# Shaping a minibinder against an HK97 gp10 family phage protein

An exposed leucine sits midway along a helix of the target, an HK97 gp10 family phage protein from Actinomycetota. Arginines line the helix on one side of it, while a valine and several alanines lie on the other, with loops nearby. We start from a 76-residue helical minibinder that lies along this surface.

Target sequence: MSNERSQREQDARRRLDMVAAAARNESAAAQVLVDEFVAEAKRRGLRPEPLQAVLLNGTRVKSDQEGWYLNSRRTLAIAPDGRFFQLLATGSFLTRFTGVRLHPSPPPIEVGRGGRDGETGDLKDFLARTLDEYSRRQA

Starting binder: SEEEEKFEEALEFFFELLEKYFSQFNKSPSYLSKIIELIRDNAKDIEDLKIYADILAEQFGDDFEEFKDIFYAYLQ

Backbone model:
């Protein structure tokens, strides 16, 4: 039990705590934007639609959630209760018949950051575009 | 050197495994990216990676005990 190993553990914890705090702050800021989007979508009477997940092989399968797709690839969505969903899922052969239960994740302040989605940009811009698109589509 | 190659191999496996568990438990890719950058910048040897695995398992609980166990098994 060396003082040096204990110090390395303390330093690592401090660093991970700072990253966790930064991630929480990012998600909290993003959630404010998501909540504002939901309020505006409801004010405009924008109807949520059934959400489909995308399996690793590209197959779309039904899910247990309704909401609004945020991007052209339909890999991100927001439910009317303010939950954020990543729609890429793992599933079995039977998932095509049973569908999938979606689990929410913390929203990012930037879409596509750290991913391979090919669509990147500020969440705020995706939300504004989504409001306009659903308004025209349902008008 | 051989030691650097072994560390880089362990680091790649660590991150590949970590990405799998972040995805499995619906955690943020941005958060994962921050953790990866932190570890790349600060881990110098395999003992550091064990320390990070231990801490991540403590912080994420049962969801990440399997992650820790698999990484330790890889090192054996």
């Amino acid at each position: 039990m060396s003082n040096e190993r204990s110090q390395r553990e303390q330093d690592a914890r401090r660093r991970l705590d700072m990253v966790a705090a930064a991630a929480r702050n990012e998600s909290a800021a993003a959630q404010v934007l998501v909540d504002e989007f939901v309020a505006e979508a409801k004010r405009r009477g924008l109807r949520p639609e059934p959400l489909q997940a995308v399996l690793l092989n590209g197959t779309r399968v039904k899910s247990d959630q309704e909401g609004w797709y945020l991007n052209s690839r339909r890999t991100l969505a927001i439910a009317p209760d303010g939950r954020f969903f990543q729609l890429l899922a793992t599933g079995s052969f039977l998932t095509r018949f049973t569908g999938v239960r979606l689990h929410p994740s913390p929203p990012p302040i930037e879409v596509g950051r750290g991913g391979r989605d090919g669509e990147t940009g500020d969440l705020k811009d995706f939300l504004a575009r989504t409001l306009d698109e659903y308004s025209r589509r349902q008008a | 050197s051989e030691e650097e190659e072994k560390f880089e191999e362990a680091l790649e496996f660590f991150f590949e495994l970590l990405e799998k568990y972040f995805s499995q438990f619906n955690k943020s890719p941005s958060y994962l990216s921050k953790i990866i950058e932190l570890i790349r910048d600060n881990a110098k040897d395999i003992e550091d990676l064990k320390i990070y695995a231990d801490i991540l398992a403590e912080q994420f609980g049962d969801d990440f005990e399997e992650f820790k166990d698999i990484f330790y098994a890889y090192l054996q």

Every structure and outcome here is a computed prediction, untested by experiment. Each round changes the working design, meaning the best so far, and is judged against it.

## Round 1: D45E and L56Y

Binder Asp45, in a loop, forms a salt bridge with target Arg8, and Leu56 on helix 3 touches target Leu16. D45E with L56Y: a worse binder, by prediction. Both new residues keep those partners, while binder Gln59 loses its hydrogen bond to target Asp17. The bulkier tyrosine may shift the helix, but the contacts don't settle it.

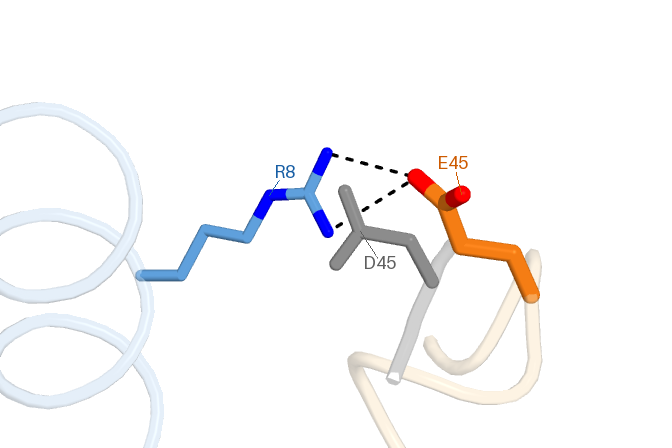
D45E beside target Arg8, with the old side chain gray, the new one orange and the target blue. The close-ups each come from a single predicted structure, whose polar contacts are dashed; some don't hold up in repeat predictions, and the text doesn't count them.

## Round 2: L38Q and E47Y

Leu38 on binder helix 2 rests against target Arg15, Leu16 and Val19, and Glu47 on helix 3 pairs with target Arg5. Introducing L38Q and E47Y is predicted to lower binding. Tyr47 hydrogen-bonds to Arg5 and lies against target Arg8, but Gln38 keeps only Val19, and binder Ile35 leaves Leu16. A polar amide probably suits this greasy patch poorly.

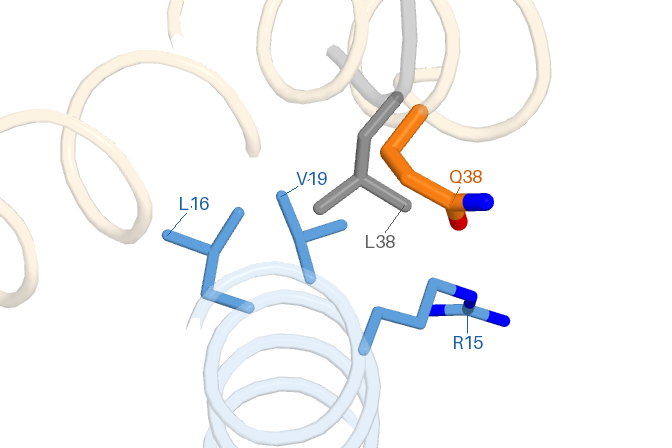
L38Q with target Arg15, Leu16 and Val19.

## Round 3: L38Q and Y52F

The same Leu38 change now comes with Y52F, on helix 3, where the tyrosine covers target Ala12 and Leu16. With this variant, binding is expected to decrease relative to the working design. Phe52 keeps both contacts, while Gln38 again holds only target Val19. That makes glutamine the common suspect, although it is never tried alone.

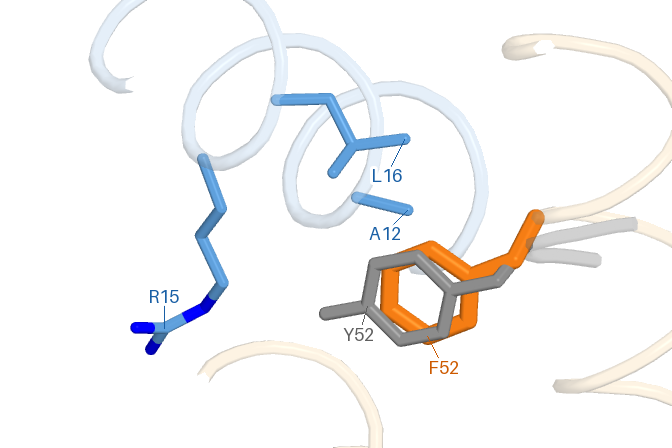
Y52F with target Ala12, Arg15 and Leu16.

## Round 4: I55A and L56R

Ile55 on helix 3 nestles among target Ala12, Arg13 and Leu16, and its neighbor Leu56 also meets Leu16. I55A with L56R: a far worse binder in the prediction. The binder can no longer be placed reliably, so there are no new contacts to read. Shrinking one hydrophobic side chain and putting a charge beside it plausibly undoes the packing around Leu16.

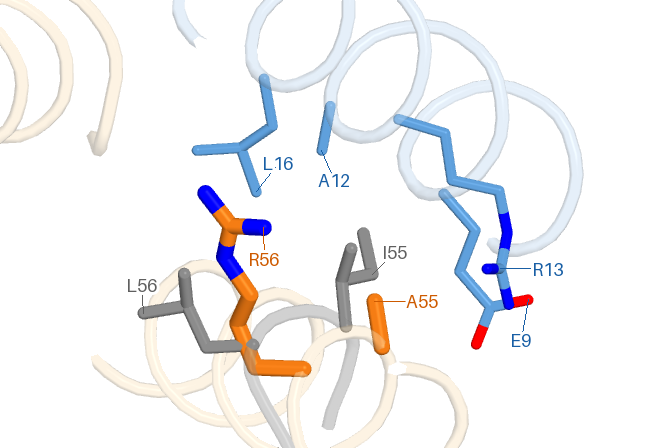
I55A and L56R laid onto the working design's pose, with target Glu9, Ala12, Arg13 and Leu16.

## Round 5: N26Y and S28V

In the loop before binder helix 2, Asn26 leans on target His103 and Ser28 grazes target Pro106. Introducing N26Y and S28V lowers predicted binding. Val28 settles onto Pro106, but Tyr26 finds no steady partner, and binder Pro29 leaves target Gln86. The loop may have trouble accommodating a large ring.

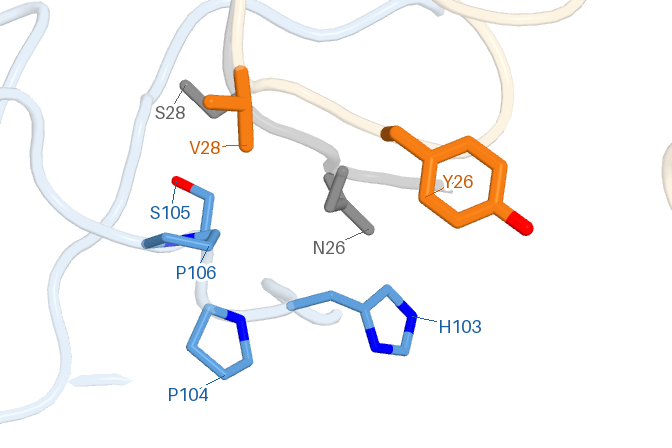
N26Y and S28V beside the target loop from His103 to Pro106.

## Round 6: S33T and E47Q

Ser33 on helix 2 only brushes target Gly114, while Glu47 has its salt bridge to target Arg5. With S33T and E47Q, binding is expected to stay about level with the working design, which we keep. Thr33 remains peripheral, and Gln47 trades the bridge for packing against target Arg8. That particular charge pair appears dispensable.

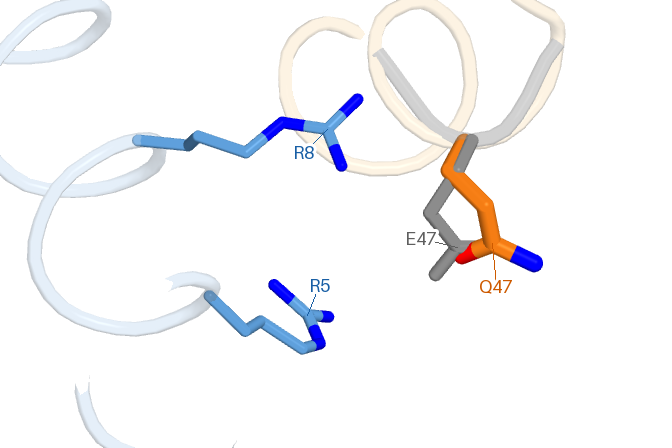
E47Q with target Arg5 and Arg8.

## Round 7: Y52I and I55K

Binder Tyr52 and Ile55, a helical turn apart, both cover target Ala12 and Leu16, and Ile55 also meets target Arg13. Y52I with I55K: a much worse binder, as computed. No dependable arrangement of the complex emerges. Losing the ring probably removes nonpolar cover, while lysine would bring positive charge close to Arg13.

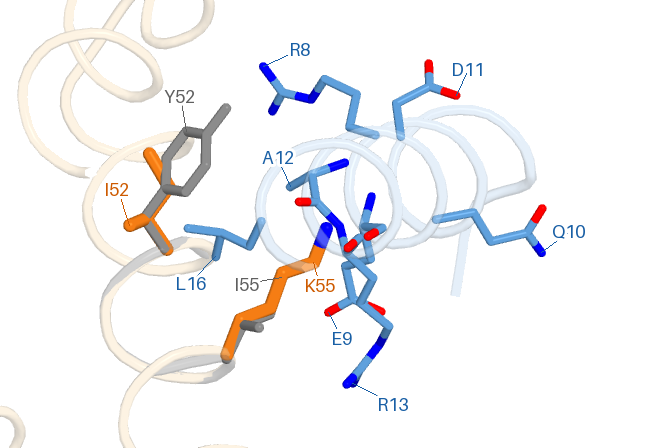
I55K and Y52I laid onto the working design's pose, facing target residues including Ala12, Arg13 and Leu16.

## Round 8: K34S and I51K

Lys34 on helix 2 touches target Val19 and pairs with target Glu26, though it sits near the like charge of target Arg113. Ile51 on helix 3 rests on target Glu9. Introducing K34S and I51K is predicted to lower binding sharply, and the binder's placement becomes uncertain. Serine may be too short to reach Val19, and Lys51 would face an arginine-rich stretch; either could be responsible.

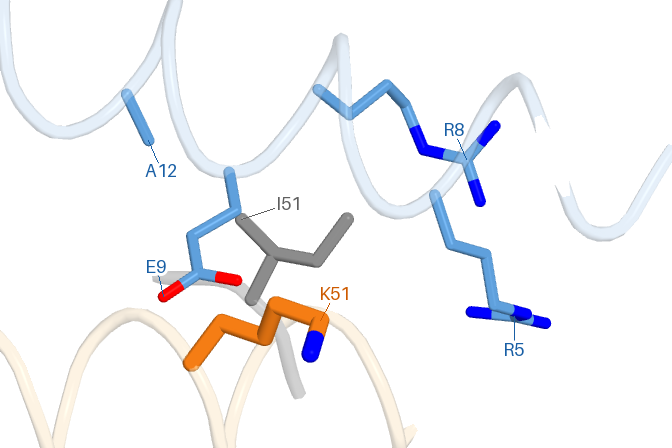
I51K with target Arg5, Arg8, Glu9 and Ala12.

## Round 9: S23L and K34M

Ser23 on binder helix 1 has no steady contact, and Lys34 lies among target Val19, Glu26 and Arg113. With S23L and K34M, binding is expected to increase over the working design. Leu23 reaches target Leu88, Met34 spreads across target Val19, Ala22, Ala23 and Glu26, and the binder loop gains backbone hydrogen bonds to target Ser105 and Gln86. Added nonpolar packing and relief from Arg113 repulsion probably outweigh the lost salt bridge. Both changes carry forward, sharing the credit.

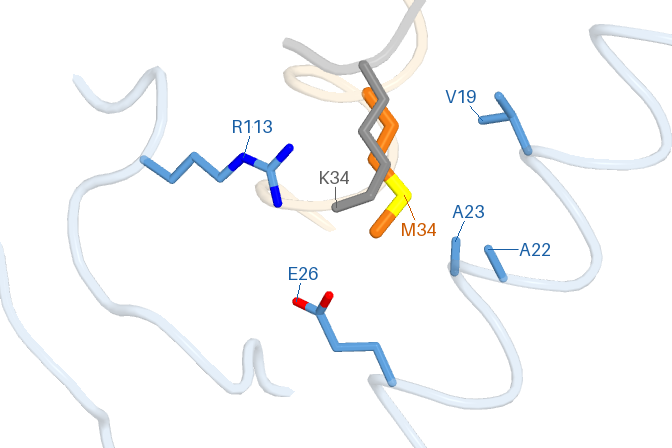
K34M with target Val19, Ala22, Ala23, Glu26 and Arg113.

## Round 10: P29S and M34W

Pro29, at the start of helix 2, touches target Gln86, and Met34 covers the patch around target Val19. P29S with M34W: a weaker predicted binder. Trp34 keeps methionine's partners, but Ser29 makes no lasting contact, and binder Asn26 loses its backbone hydrogen bond to target Ser105. Proline's rigidity may help position the loop, or tryptophan's bulk may displace it.

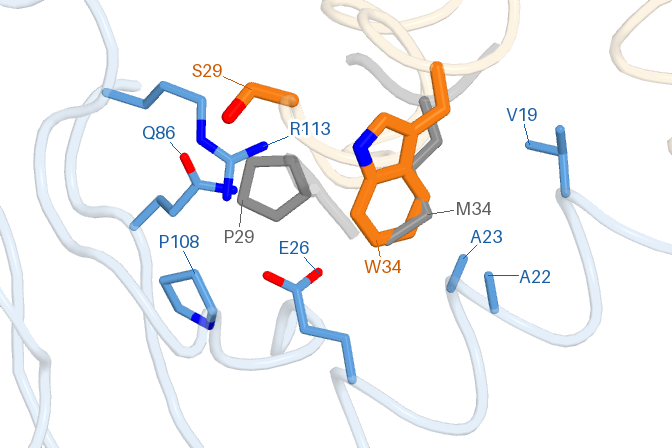
M34W and P29S with target residues including Val19, Glu26, Gln86 and Pro108.

## Round 11: E5I and N42K

Glu5 on binder helix 1 makes no steady contact, while Asn42 on helix 2 touches and hydrogen-bonds to target Arg15. Introducing E5I and N42K is predicted to raise binding, and both join the working design. The contacts don't explain this. Ile5 has no steady partner either, and Lys42 lies against Arg15 despite their like charges. Elsewhere, binder Ser30 gains packing on target Ala23, but binder Leu56 and Gln59 lose their contacts.

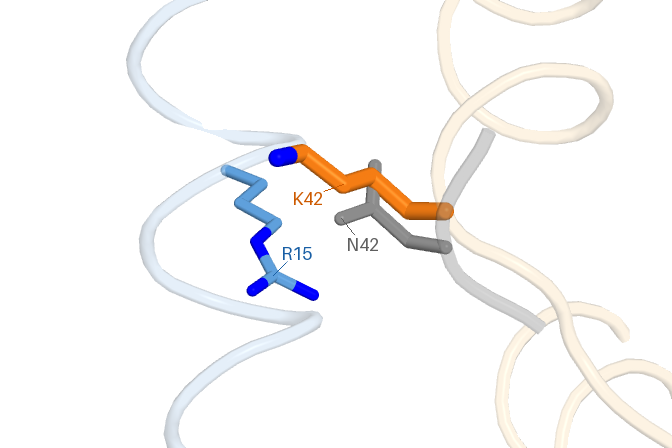
N42K beside target Arg15.

## Round 12: L38M and E58K

Binder Leu38 covers target Arg15, Leu16 and Val19, and Glu58 on helix 3 pairs with target Arg13 while lying near target Glu9. With L38M and E58K, binding is expected to stay roughly level, so neither is kept. Met38 preserves leucine's contacts, as glutamine did not, suggesting that nonpolar character matters here. Lys58 replaces a salt bridge with a like-charge approach at little apparent cost.

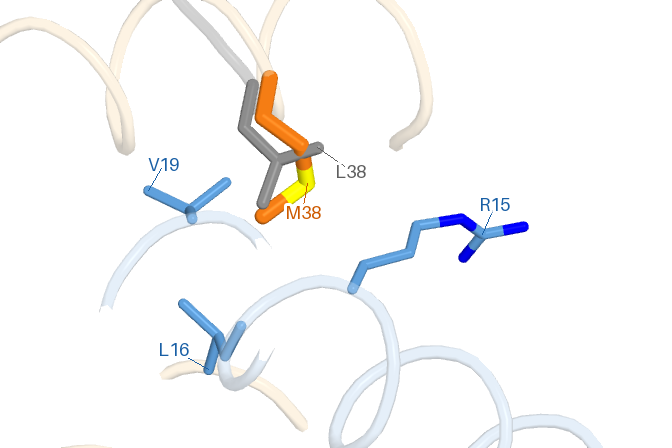
L38M with target Arg15, Leu16 and Val19.

## Round 13: L23F and S33G

In the working design, Leu23 touches target Gln86 and Leu88, and Ser33 now hydrogen-bonds to the backbone of target Arg113. L23F with S33G: a worse binder, as modelled. Phe23 keeps only Gln86 and Gly33 loses the hydrogen bond. New contacts elsewhere with the Arg113 loop apparently fail to compensate, and glycine may also loosen helix 2.

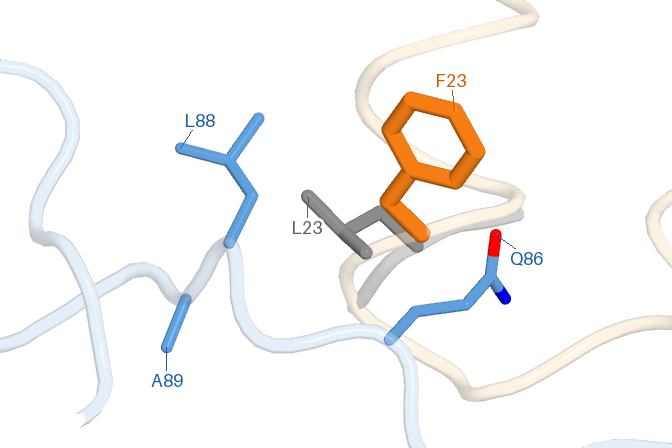
L23F with target Gln86, Leu88 and Ala89.

## Round 14: K27R and Y31F

Binder loop residue Lys27 skims target Gln86, Ser105 and Pro106, while Tyr31 on helix 2 lies over target Val19, Ala20 and Ala23. Introducing K27R and Y31F leaves predicted binding essentially intact, and the working design stands. Both replacements keep the same contacts, so the ring at 31 probably matters more than its hydroxyl.

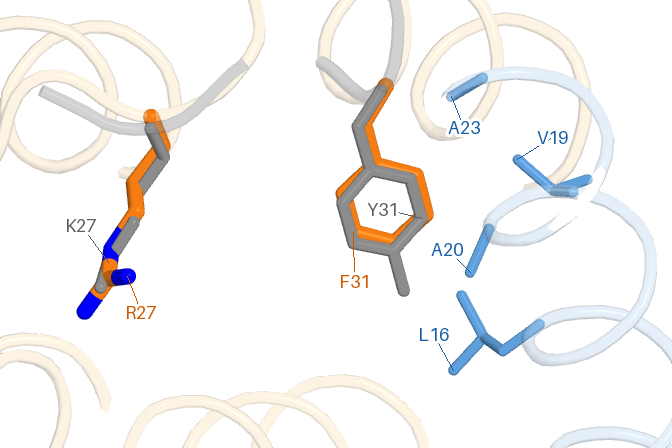
Y31F and K27R, with target Leu16, Val19, Ala20 and Ala23.

## Round 15: N26T and S33Q

Binder Asn26 touches target His103 and makes a backbone hydrogen bond to target Ser105; Ser33 bonds to the backbone of target Arg113. With N26T and S33Q, binding is expected to fall below the working design's. Thr26 merely grazes target Pro106, Gln33 rests on target Gly114, and binder Leu23 slips off target Leu88. Losing both hydrogen bonds likely loosens the hold on the target's loops.

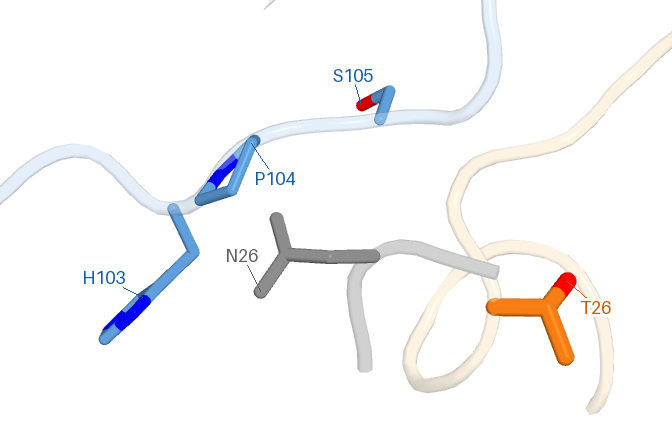
N26T with target His103, Pro104 and Ser105.

## Round 16: S30T and Q59K

Ser30 on helix 2 touches target Ala23 and hydrogen-bonds to target Glu26, while Gln59 on helix 3 now lacks a steady partner. S30T with Q59K: no real change in predicted binding, and neither is adopted. Thr30 keeps the packing without the hydrogen bond, and Lys59 forms a salt bridge with target Asp17. The loss and gain may cancel, or both may be minor.

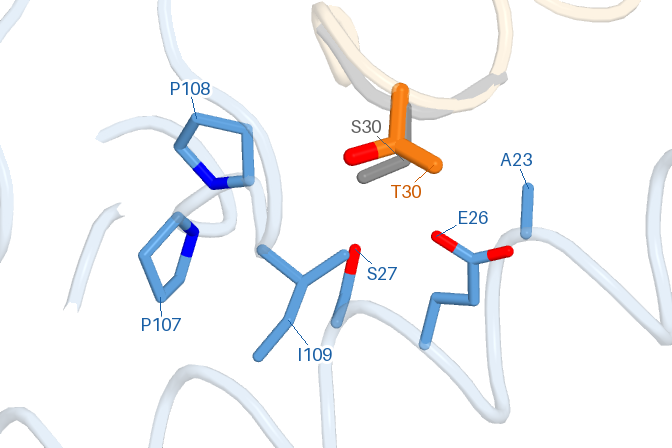
S30T with target Ala23, Glu26, Ser27 and the loop from Pro107 to Ile109.

## Round 17: K42H and Y72F

Binder Lys42 lies against target Arg15, and Tyr72 on helix 4 has no steady target contact. Introducing K42H and Y72F is predicted to lower binding. His42 gains a hydrogen bond to Arg15 and Phe72 stays unengaged, but binder Ser28, Ser30 and Met34 each lose some packing. A shift in how the binder sits may outweigh the attractive local chemistry.

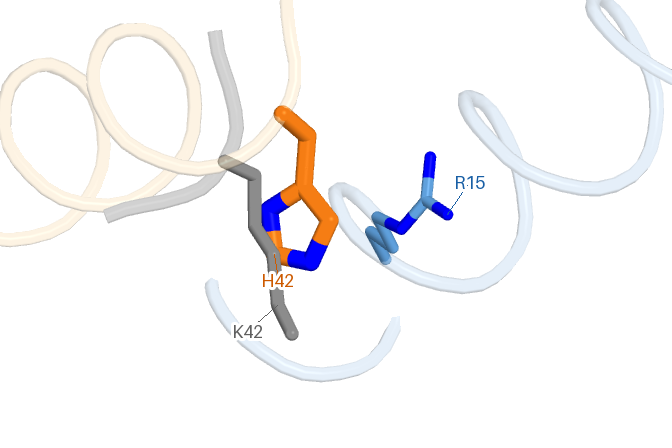
K42H beside target Arg15.

## Round 18: P29I and D54H

Binder Pro29 now rests on target Pro108, and Asp54 on helix 3 pairs with target Arg5. With P29I and D54H, binding is expected to decrease relative to the working design. Ile29 only brushes target Gln86, and His54 gives up the salt bridge for glancing contact with target Glu9 and Arg13. Either loss could explain the result.

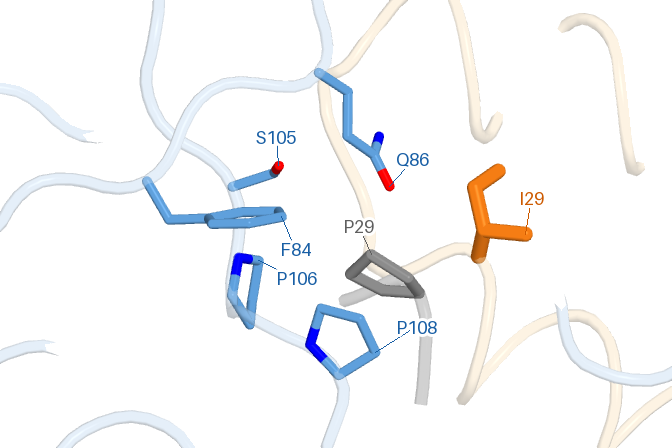
P29I with target Phe84, Gln86, Ser105, Pro106 and Pro108.

## The design with E5I, S23L, K34M and N42K

The best design overall is the one from round 11. It is predicted to bind far better than the starting design, and its interface is modelled with confidence.

Final binder: SEEEIKFEEALEFFFELLEKYFLQFNKSPSYLSMIIELIRDKAKDIEDLKIYADILAEQFGDDFEEFKDIFYAYLQ

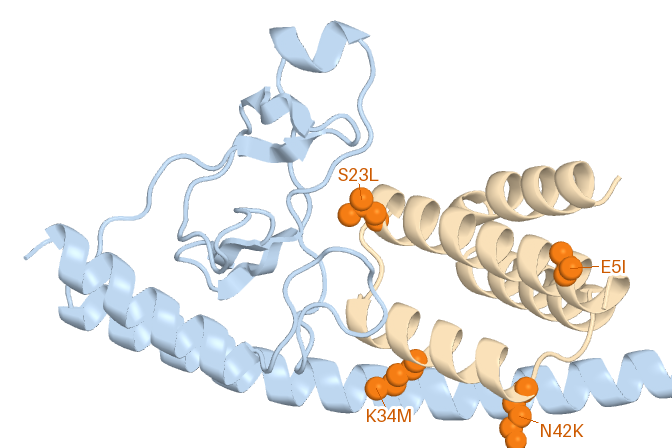
The whole final complex, with the target pale blue, the binder pale orange and the side chains that differ from the start as orange spheres.

## What this target wants

The predictions favor nonpolar cover along the target helix from Ala12 to Ala23. Binder Ile35, Leu38, Tyr52 and Ile55 surround target Leu16, while an aromatic ring at 31 and methionine at 34 cover target Val19 and Ala23. Leucine or methionine serves at 38, and leucine at binder position 23 extends the cover to target Leu88.

Toward the target's loops, they favor keeping binder Asn26 and Pro29, with a small hydroxyl side chain at 33. At the other end, acidic binder residues 45, 47, 48, 54 and 58 meet target Arg5, Arg8 and Arg13, though the charges at 47 and 58 look negotiable. Ile5 and Lys42 are favored as a pair, for unclear reasons.

Because every change came with a partner, blame at any one position is an inference. Still, the predictions argue against glutamine at 38, replacing Pro29 or Asn26, and larger rings at 23 or 34. Above all, avoid placing positive charge at binder positions 51, 55 or 56 while shrinking another interface side chain, the pattern shared by all the largest predicted losses.